Student: Which surface of the target, a peptide deformylase from Alphaproteobacteria, does this 63-residue minibinder cover?

The target sequence is: MASYASQKYEGILTCDDDEENILRTPTSFLDRKDWGIARLTIEKLRTVRNNVLKGGAGLAAPQIGILLPIFIYTPNRTTEGLIDVINPSFEPLEKQTVDGYEACFSEPFRCTRLTRWKAIKCRYQDLTGQWQDVILKDFAAKVFQHEMDHFQGKLTVDHPSAKTETFAEEQAFKDYMNKVLQDDSKTYEAS

The starting binder is: MTDEDKLNFLRAFISVKDRKKFKRYAKMYKSGKISFEELLKLIKKFAEDPKFFEKFIKYIKSQ

Predicted complex (target, then binder):
Amino acid sequence: MASYASQKYEGILTCDDDEENILRTPTSFLDRKDWGIARLTIEKLRTVRNNVLKGGAGLAAPQIGILLPIFIYTPNRTTEGLIDVINPSFEPLEKQTVDGYEACFSEPFRCTRLTRWKAIKCRYQDLTGQWQDVILKDFAAKVFQHEMDHFQGKLTVDHPSAKTETFAEEQAFKDYMNKVLQDDSKTYEAS
Amino acid sequence: MTDEDKLNFLRAFISVKDRKKFKRYAKMYKSGKISFEELLKLIKKFAEDPKFFEKFIKYIKSQ
Repeated sequence: MASYASQKYEGILTCDDDEENILRTPTSFLDRKDWGIARLTIEKLRTVRNNVLKGGAGLAAPQIGILLPIFIYTPNRTTEGLIDVINPSFEPLEKQTVDGYEACFSEPFRCTRLTRWKAIKCRYQDLTGQWQDVILKDFAAKVFQHEMDHFQGKLTVDHPSAKTETFAEEQAFKDYMNKVLQDDSKTYEAS
Repeated sequence: MTDEDKLNFLRAFISVKDRKKFKRYAKMYKSGKISFEELLKLIKKFAEDPKFFEKFIKYIKSQ
């Protein structure tokens, strides 16, 4: 996940300023009767991702203070490829795992190495309410699993095998992230 | 839509720096000390994005 969590972004809850503990609170399934809220939530997520963050592989509703099982992500690393995801679930397709680096806009100045399933079978609803079934691998699988953690009230630093590097200076963090994501590209097709 | 749902969604349209003030007014609304309309008036100036705040209000009123 190519993420530059090198500052506190407007409208993003972080582990350092989440007084209501939103990031650590699980979400609940969204009833179809509330799809109007899903539409507004996704509109807000896309606006924040595109205009405030100006990048990032994914963004989940809890990160903007909404405790709903909704995120957007781009499996092909482009803005045009952003996909709306509602009520997601997944299971590993195979038992194979990979280690890799992740950063999160809600965990400023932190880079965490952790273990993810290499391939997953996903199920989620789109804005029309239609269920989608998708197999994701490598980078896309990593992003999907990352965003799913937010629905469990879990951050990257919370994983049992997590190894987190914390930085005090923006440029050092950016240089480190660029290096480790480039080094991961052979395994995860990082951008 | 429950009061908690409304407050959860309103929180997303409020600047993070103003969350403590929002929490105070939200408690007043939940306890019945102020109406939903009064809550909206009090928090309008905290809207991170006034356009999205207005869209949310229009949606809620259409329900």

Tutor: It covers a target helix bearing Ile37, Leu40, Glu43 and Lys44, the neighbouring Ile66 and Leu68, and loops around Glu10 and Glu20, mainly using its own first and fourth helices. Every structure and outcome here is computed, and none is measured. Each mutant is compared with the incumbent, the best design so far.

Student: If V16N and F52L went into the binder, would the complex be more or less stable?

Tutor: Much more stable, by prediction, so both edits carry forward. In the binder's second helix, Val16 lay against target Gly11, whereas polar Asn16 meets target Glu10. In the fourth, Leu52 keeps phenylalanine's contacts with target Glu43 and Lys44 but loses Thr47. Elsewhere, binder Ala12 gains a backbone hydrogen bond to target Lys44, and binder Phe56 reaches target Leu40. Neither edit can be credited alone.

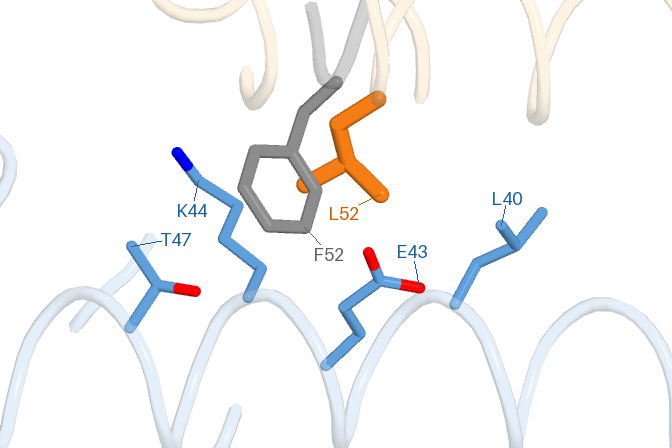
F52L beside target Glu43, Lys44 and Thr47, with the old side chain gray, the new one orange and target residues blue. Throughout, dashed lines are the polar contacts of just the one model drawn; the text follows the consensus of the predictions, so the two can differ.

Student: Do R11I and F56H together favour or disfavour binding?

Tutor: They are predicted to disfavour it strongly. Binder Arg11, in the first helix, lay against target Glu20, and binder Phe56 covered target Ile37 and Leu40. The mutant has no reliable placement, so its contacts are unknown. Polar histidine may suit that greasy patch poorly, though either edit could be responsible.

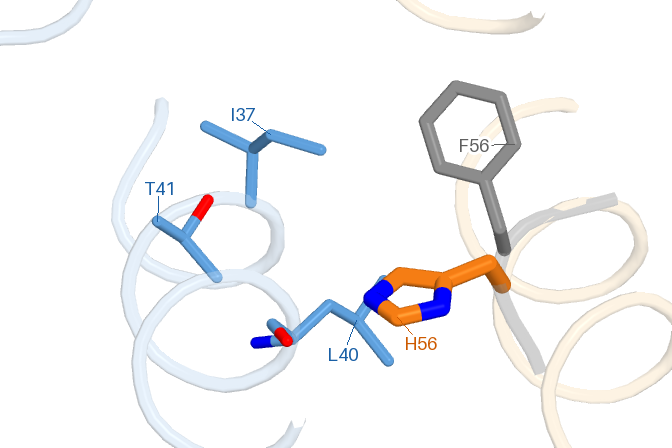
F56H, laid onto the earlier design's pose, near target Ile37, Leu40 and Thr41.

Student: Might the Y59F mutant be expected to bind more poorly?

Tutor: Yes, poorer binding is expected. At this fourth-helix position, both rings rest on target Gly36, Ile37 and Leu40. The contacts don't explain the drop, although the tyrosine hydroxyl seems to matter.

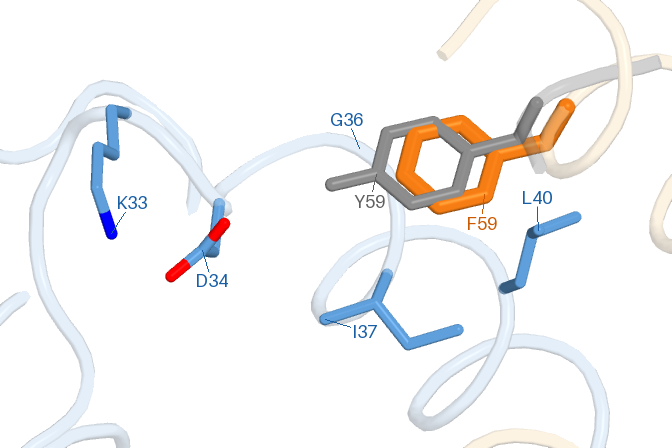
Y59F beside target Gly36, Ile37 and Leu40.

Student: Does K55Y weaken or strengthen binding?

Tutor: It greatly weakens predicted binding. Lys55, in the binder's fourth helix, touches target Leu40 and forms a salt bridge with target Glu43. With tyrosine, no dependable complex emerges, plausibly because a bulky, neutral ring cannot replace that charge pair.

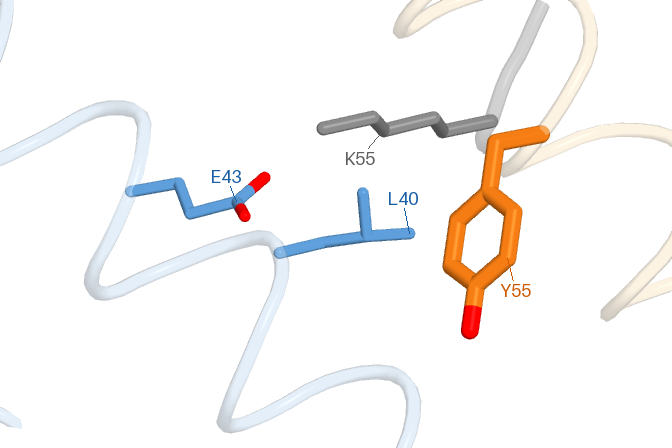
K55Y near target Leu40 and Glu43.

Student: Is the mutant with F9A and N16Y better than the incumbent, worse, or the same?

Tutor: Far worse, as modelled, and its position on the target is uncertain. Phe9, in the binder's first helix, spans target Ile37, Ile66 and Leu68, a hydrophobic cluster that alanine is probably too small to cover. Tyrosine also adds bulk where binder Asn16 met target Glu10, so the blame can't be divided.

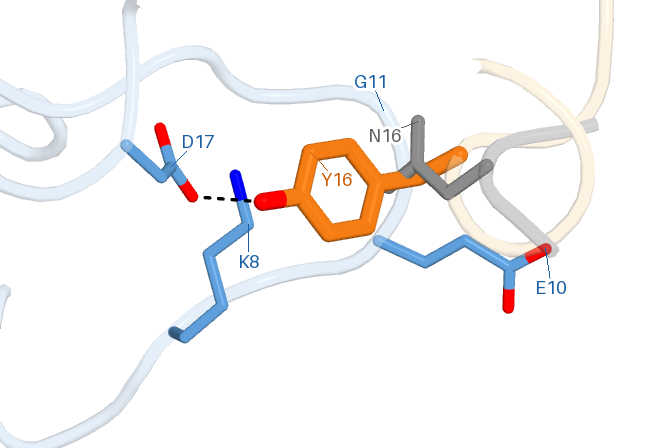
N16Y near target Lys8, Glu10 and Gly11.

Student: Assume Y59R is introduced. Is binding predicted to drop?

Tutor: Yes, it is predicted to drop sharply. Binder Tyr59 lay on target Gly36, Ile37 and Leu40, while the arginine mutant finds no convincing pose. That nonpolar stretch probably suits a ring better than a flexible, charged chain.

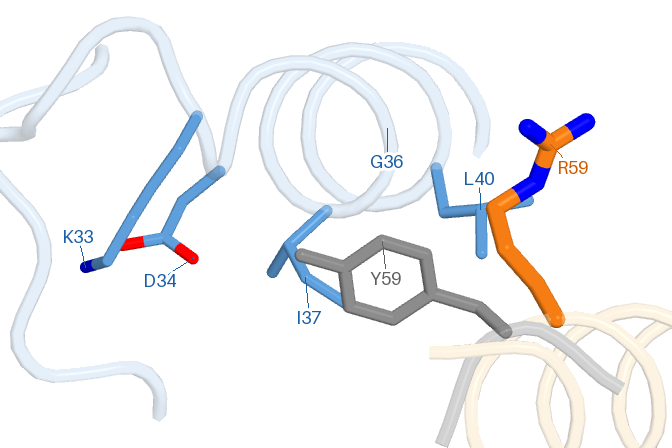
Y59R near target Gly36, Ile37 and Leu40.

Student: With K23N and L52D, would the complex be more or less stable?

Tutor: Much less stable, in the prediction. Binder Lys23, in the second helix, trades salt bridges with target Glu19 and Glu20 for an asparagine hydrogen bond to Glu19. Binder Asp52 pairs with target Lys44 but gives up leucine's packing on Glu43 and Lys44. New hydrogen bonds form elsewhere, while binder Ala12 loses its own to target Lys44. Either edit may be costly, but a new salt bridge evidently guarantees nothing.

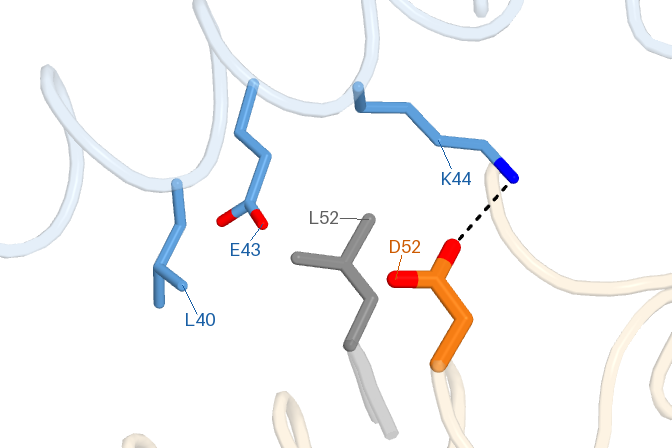
L52D beside target Leu40, Glu43 and Lys44.

Student: Does Y59K favour or disfavour binding?

Tutor: It heavily disfavours computed binding. Tyrosine's contacts with target Gly36, Ile37 and Leu40 give way to a complex that can't be modelled reliably. As with arginine, a positive chain seems a poor substitute for the ring.

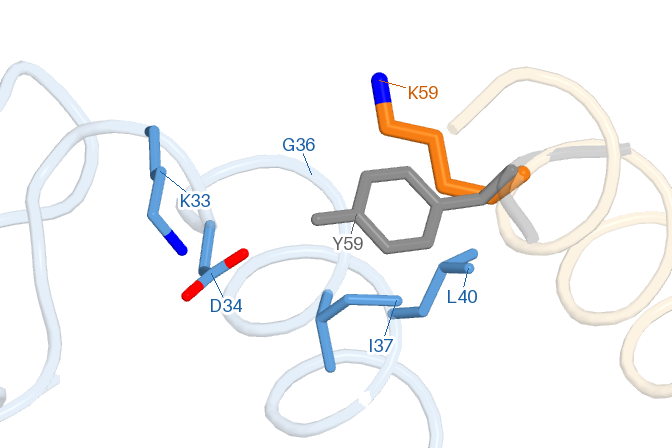
Y59K near target Gly36, Ile37 and Leu40.

Student: Might F56E be expected to make binding poorer?

Tutor: Yes, far poorer binding is expected. Binder Phe56 covered target Ile37 and Leu40, and glutamate keeps only Leu40. Despite some new contacts elsewhere, binder Phe9 leaves target Ile66 and binder Asn16 leaves target Glu10. A charge against this hydrophobic patch probably unsettles the wider interface.

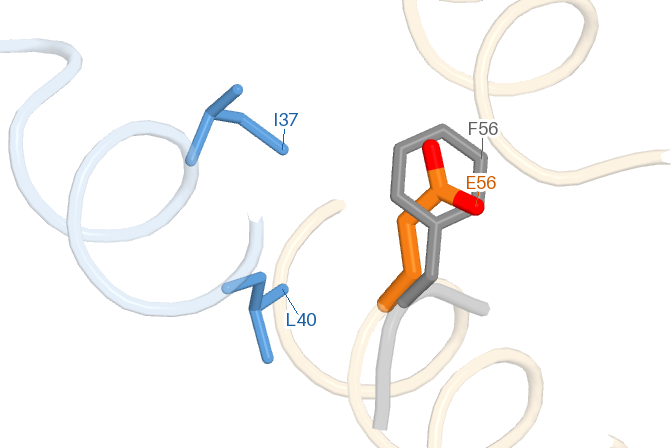
F56E beside target Ile37 and Leu40.

Student: Do F13A and N16Y together weaken or strengthen binding?

Tutor: They are predicted to weaken it severely. Phe13, in the binder's first helix, lay against target Lys44, and binder Asn16 against target Glu10. No trustworthy pose remains. Alanine may leave a gap, or tyrosine may crowd the target loop, and this pair can't separate the two.

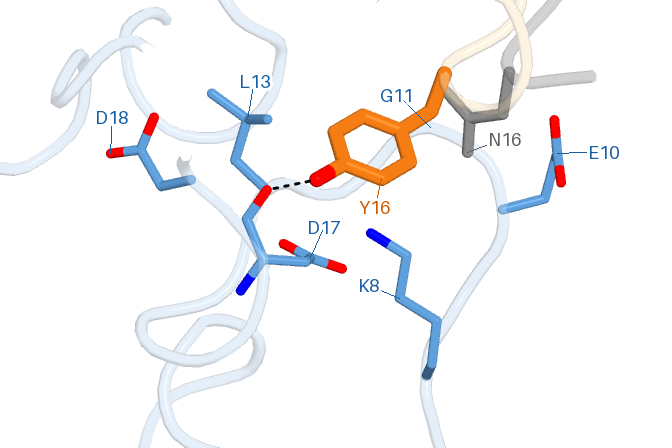
N16Y near target Glu10, Gly11 and Leu13.

Student: Is the L52H mutant better than the incumbent, worse, or the same?

Tutor: Far worse, by prediction, with no clear docking position. Binder Leu52 nestles against target Glu43 and Lys44. Although their tips are charged, their stems are hydrocarbon, which may be why leucine suits them better than polar histidine.

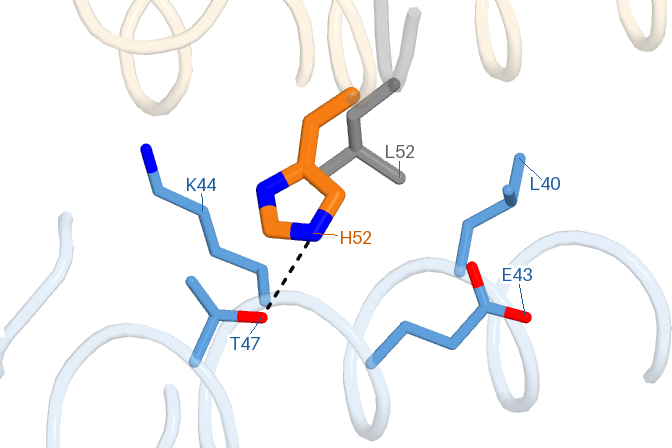
L52H near target Glu43, Lys44 and Thr47.

Student: Assume F13Y is introduced. Is binding predicted to drop?

Tutor: No, it is predicted to rise greatly, and this mutant becomes the incumbent. Binder Tyr13 rests on target Lys44 just as phenylalanine did. Elsewhere, binder Asn16 gains hydrogen bonds to the backbone of target Tyr9 and Gly11, and binder Leu52 reaches target Thr47. Binder Lys23 loses its bridge to target Glu19, and binder Phe56 leaves target Leu40. The hydroxyl may help by shifting the fit, since it shows no hydrogen bond of its own to the target.

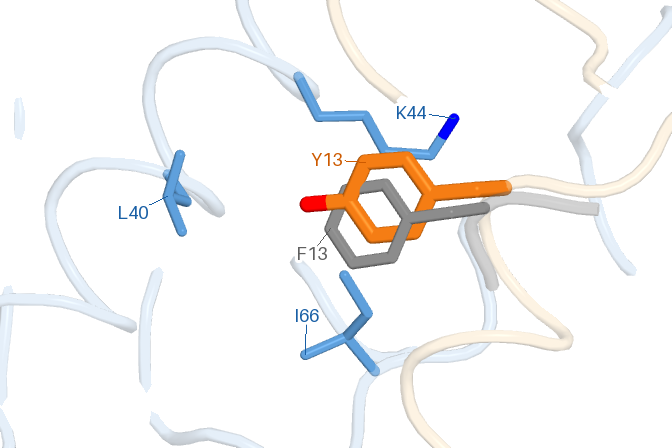
F13Y beside target Leu40, Lys44 and Ile66.

Student: If R11W and F56L went in, would the complex be more or less stable?

Tutor: More stable, as computed, so both join the incumbent. Binder Arg11 lay against target Glu20, whereas Trp11 settles on target Leu13 and Ile22. Binder Phe56 rested on target Ile37, but Leu56 only grazes Ile37 and Leu40, and binder Ala12 loses its hydrogen bond to target Lys44. The large ring finding hydrophobic partners is a tempting explanation, but neither edit appears alone.

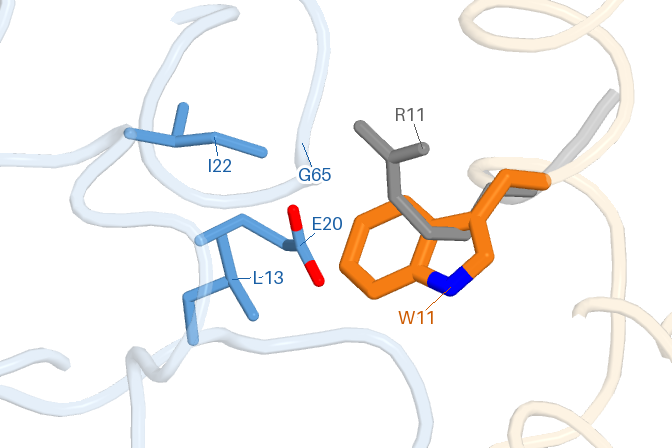
R11W beside target Leu13, Glu20 and Ile22.

Student: Does S15K favour or disfavour binding?

Tutor: Neither; predicted binding is about the same, and the incumbent keeps Ser15. At this binder loop position, serine and lysine alike only brush target Glu10. An opposite charge nearby seems to add little without forming a salt bridge.

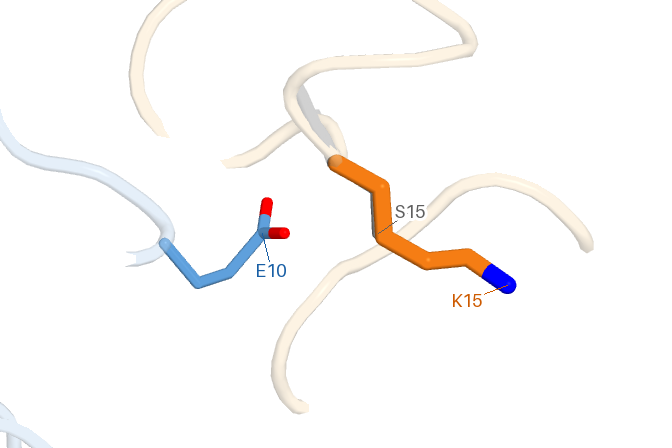
S15K near target Glu10.

Student: Might a mutant with E48Y and K55Y be expected to bind more poorly?

Tutor: Yes, much poorer binding is expected, and its placement is doubtful. Glu48, in a binder loop, sits close to the like-charged target Glu10 but pairs with target Lys44, while binder Lys55 pairs with target Glu43. The tyrosines remove any repulsion along with both salt bridges. K55Y was already damaging alone, so the effect of E48Y is unknown.

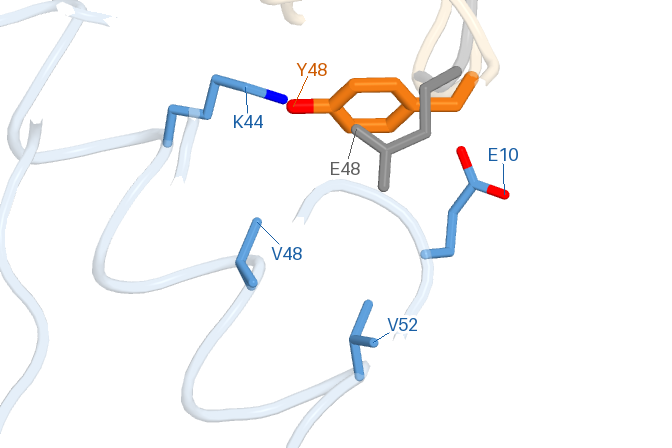
E48Y, laid onto the earlier design's pose, near target Glu10 and Lys44.

Student: Do N16Y and L56Y together weaken or strengthen binding?

Tutor: They greatly weaken modelled binding, leaving no credible pose. Binder Asn16 was hydrogen-bonded to target Glu10 and to the backbone of Gly11, while binder Leu56 lightly touched target Ile37 and Leu40. Every mutant containing Tyr16 fares badly, which suggests a poor fit against that loop, though each carries a second edit.

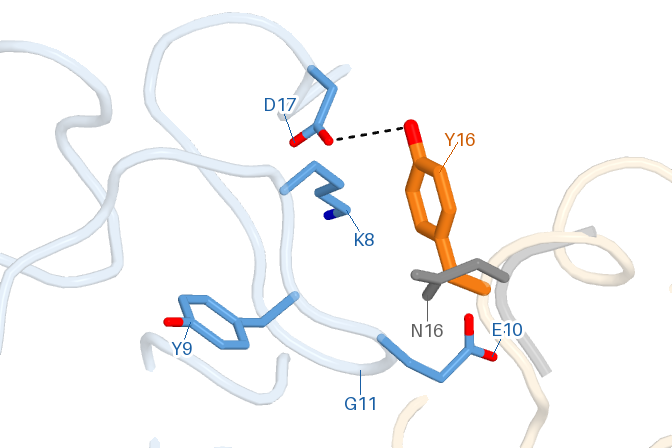
N16Y near target Tyr9, Glu10 and Gly11.

Student: Which design comes out best overall?

Tutor: The one carrying R11W, F13Y, V16N, F52L and F56L. It is predicted to bind far better than the starting binder, and its interface is modelled with confidence.

Its sequence is: MTDEDKLNFLWAYISNKDRKKFKRYAKMYKSGKISFEELLKLIKKFAEDPKLFEKLIKYIKSQ

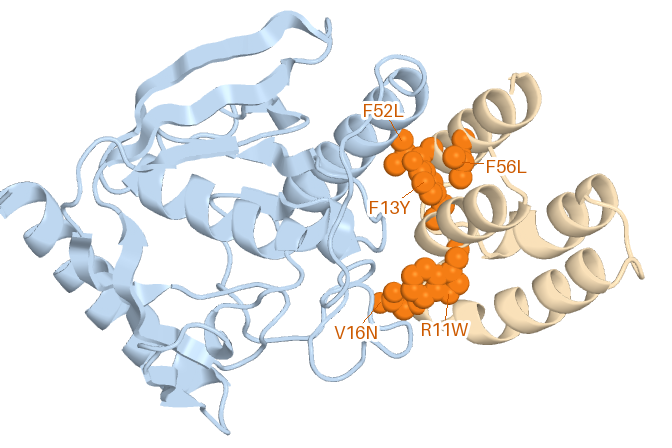
The whole final complex, with the target pale blue, the binder pale orange and side chains that differ from the start as orange spheres.

Student: What does this target want from a binder?

Tutor: The predictions favour aromatic cover for its hydrophobic patches: binder Phe9 on target Ile37, Ile66 and Leu68, binder Trp11 on target Leu13 and Ile22, and binder Tyr59 on target Gly36, Ile37 and Leu40. Tyrosine is preferred to phenylalanine both at binder position 59 and at 13, against target Lys44. They also favour a nonpolar residue such as leucine at binder positions 52 and 56, and a compact hydrogen-bonding one, Asn16, against the target's Glu10 loop.

Around these, binder Lys55 pairs with target Glu43, binder Glu48 with target Lys44, and binder Lys23 with target Glu20. The evidence is firmest for binder positions 13, 52, 55, 56 and 59, each of which is also edited alone.

The predictions argue against charge at binder positions 56 and 59, histidine at 52, and tyrosine in place of Lys55. More tentatively, because these edits come in pairs, they discourage aspartate at 52, a bulky ring at 16, and trimming the rings at 9 or 13 to alanine.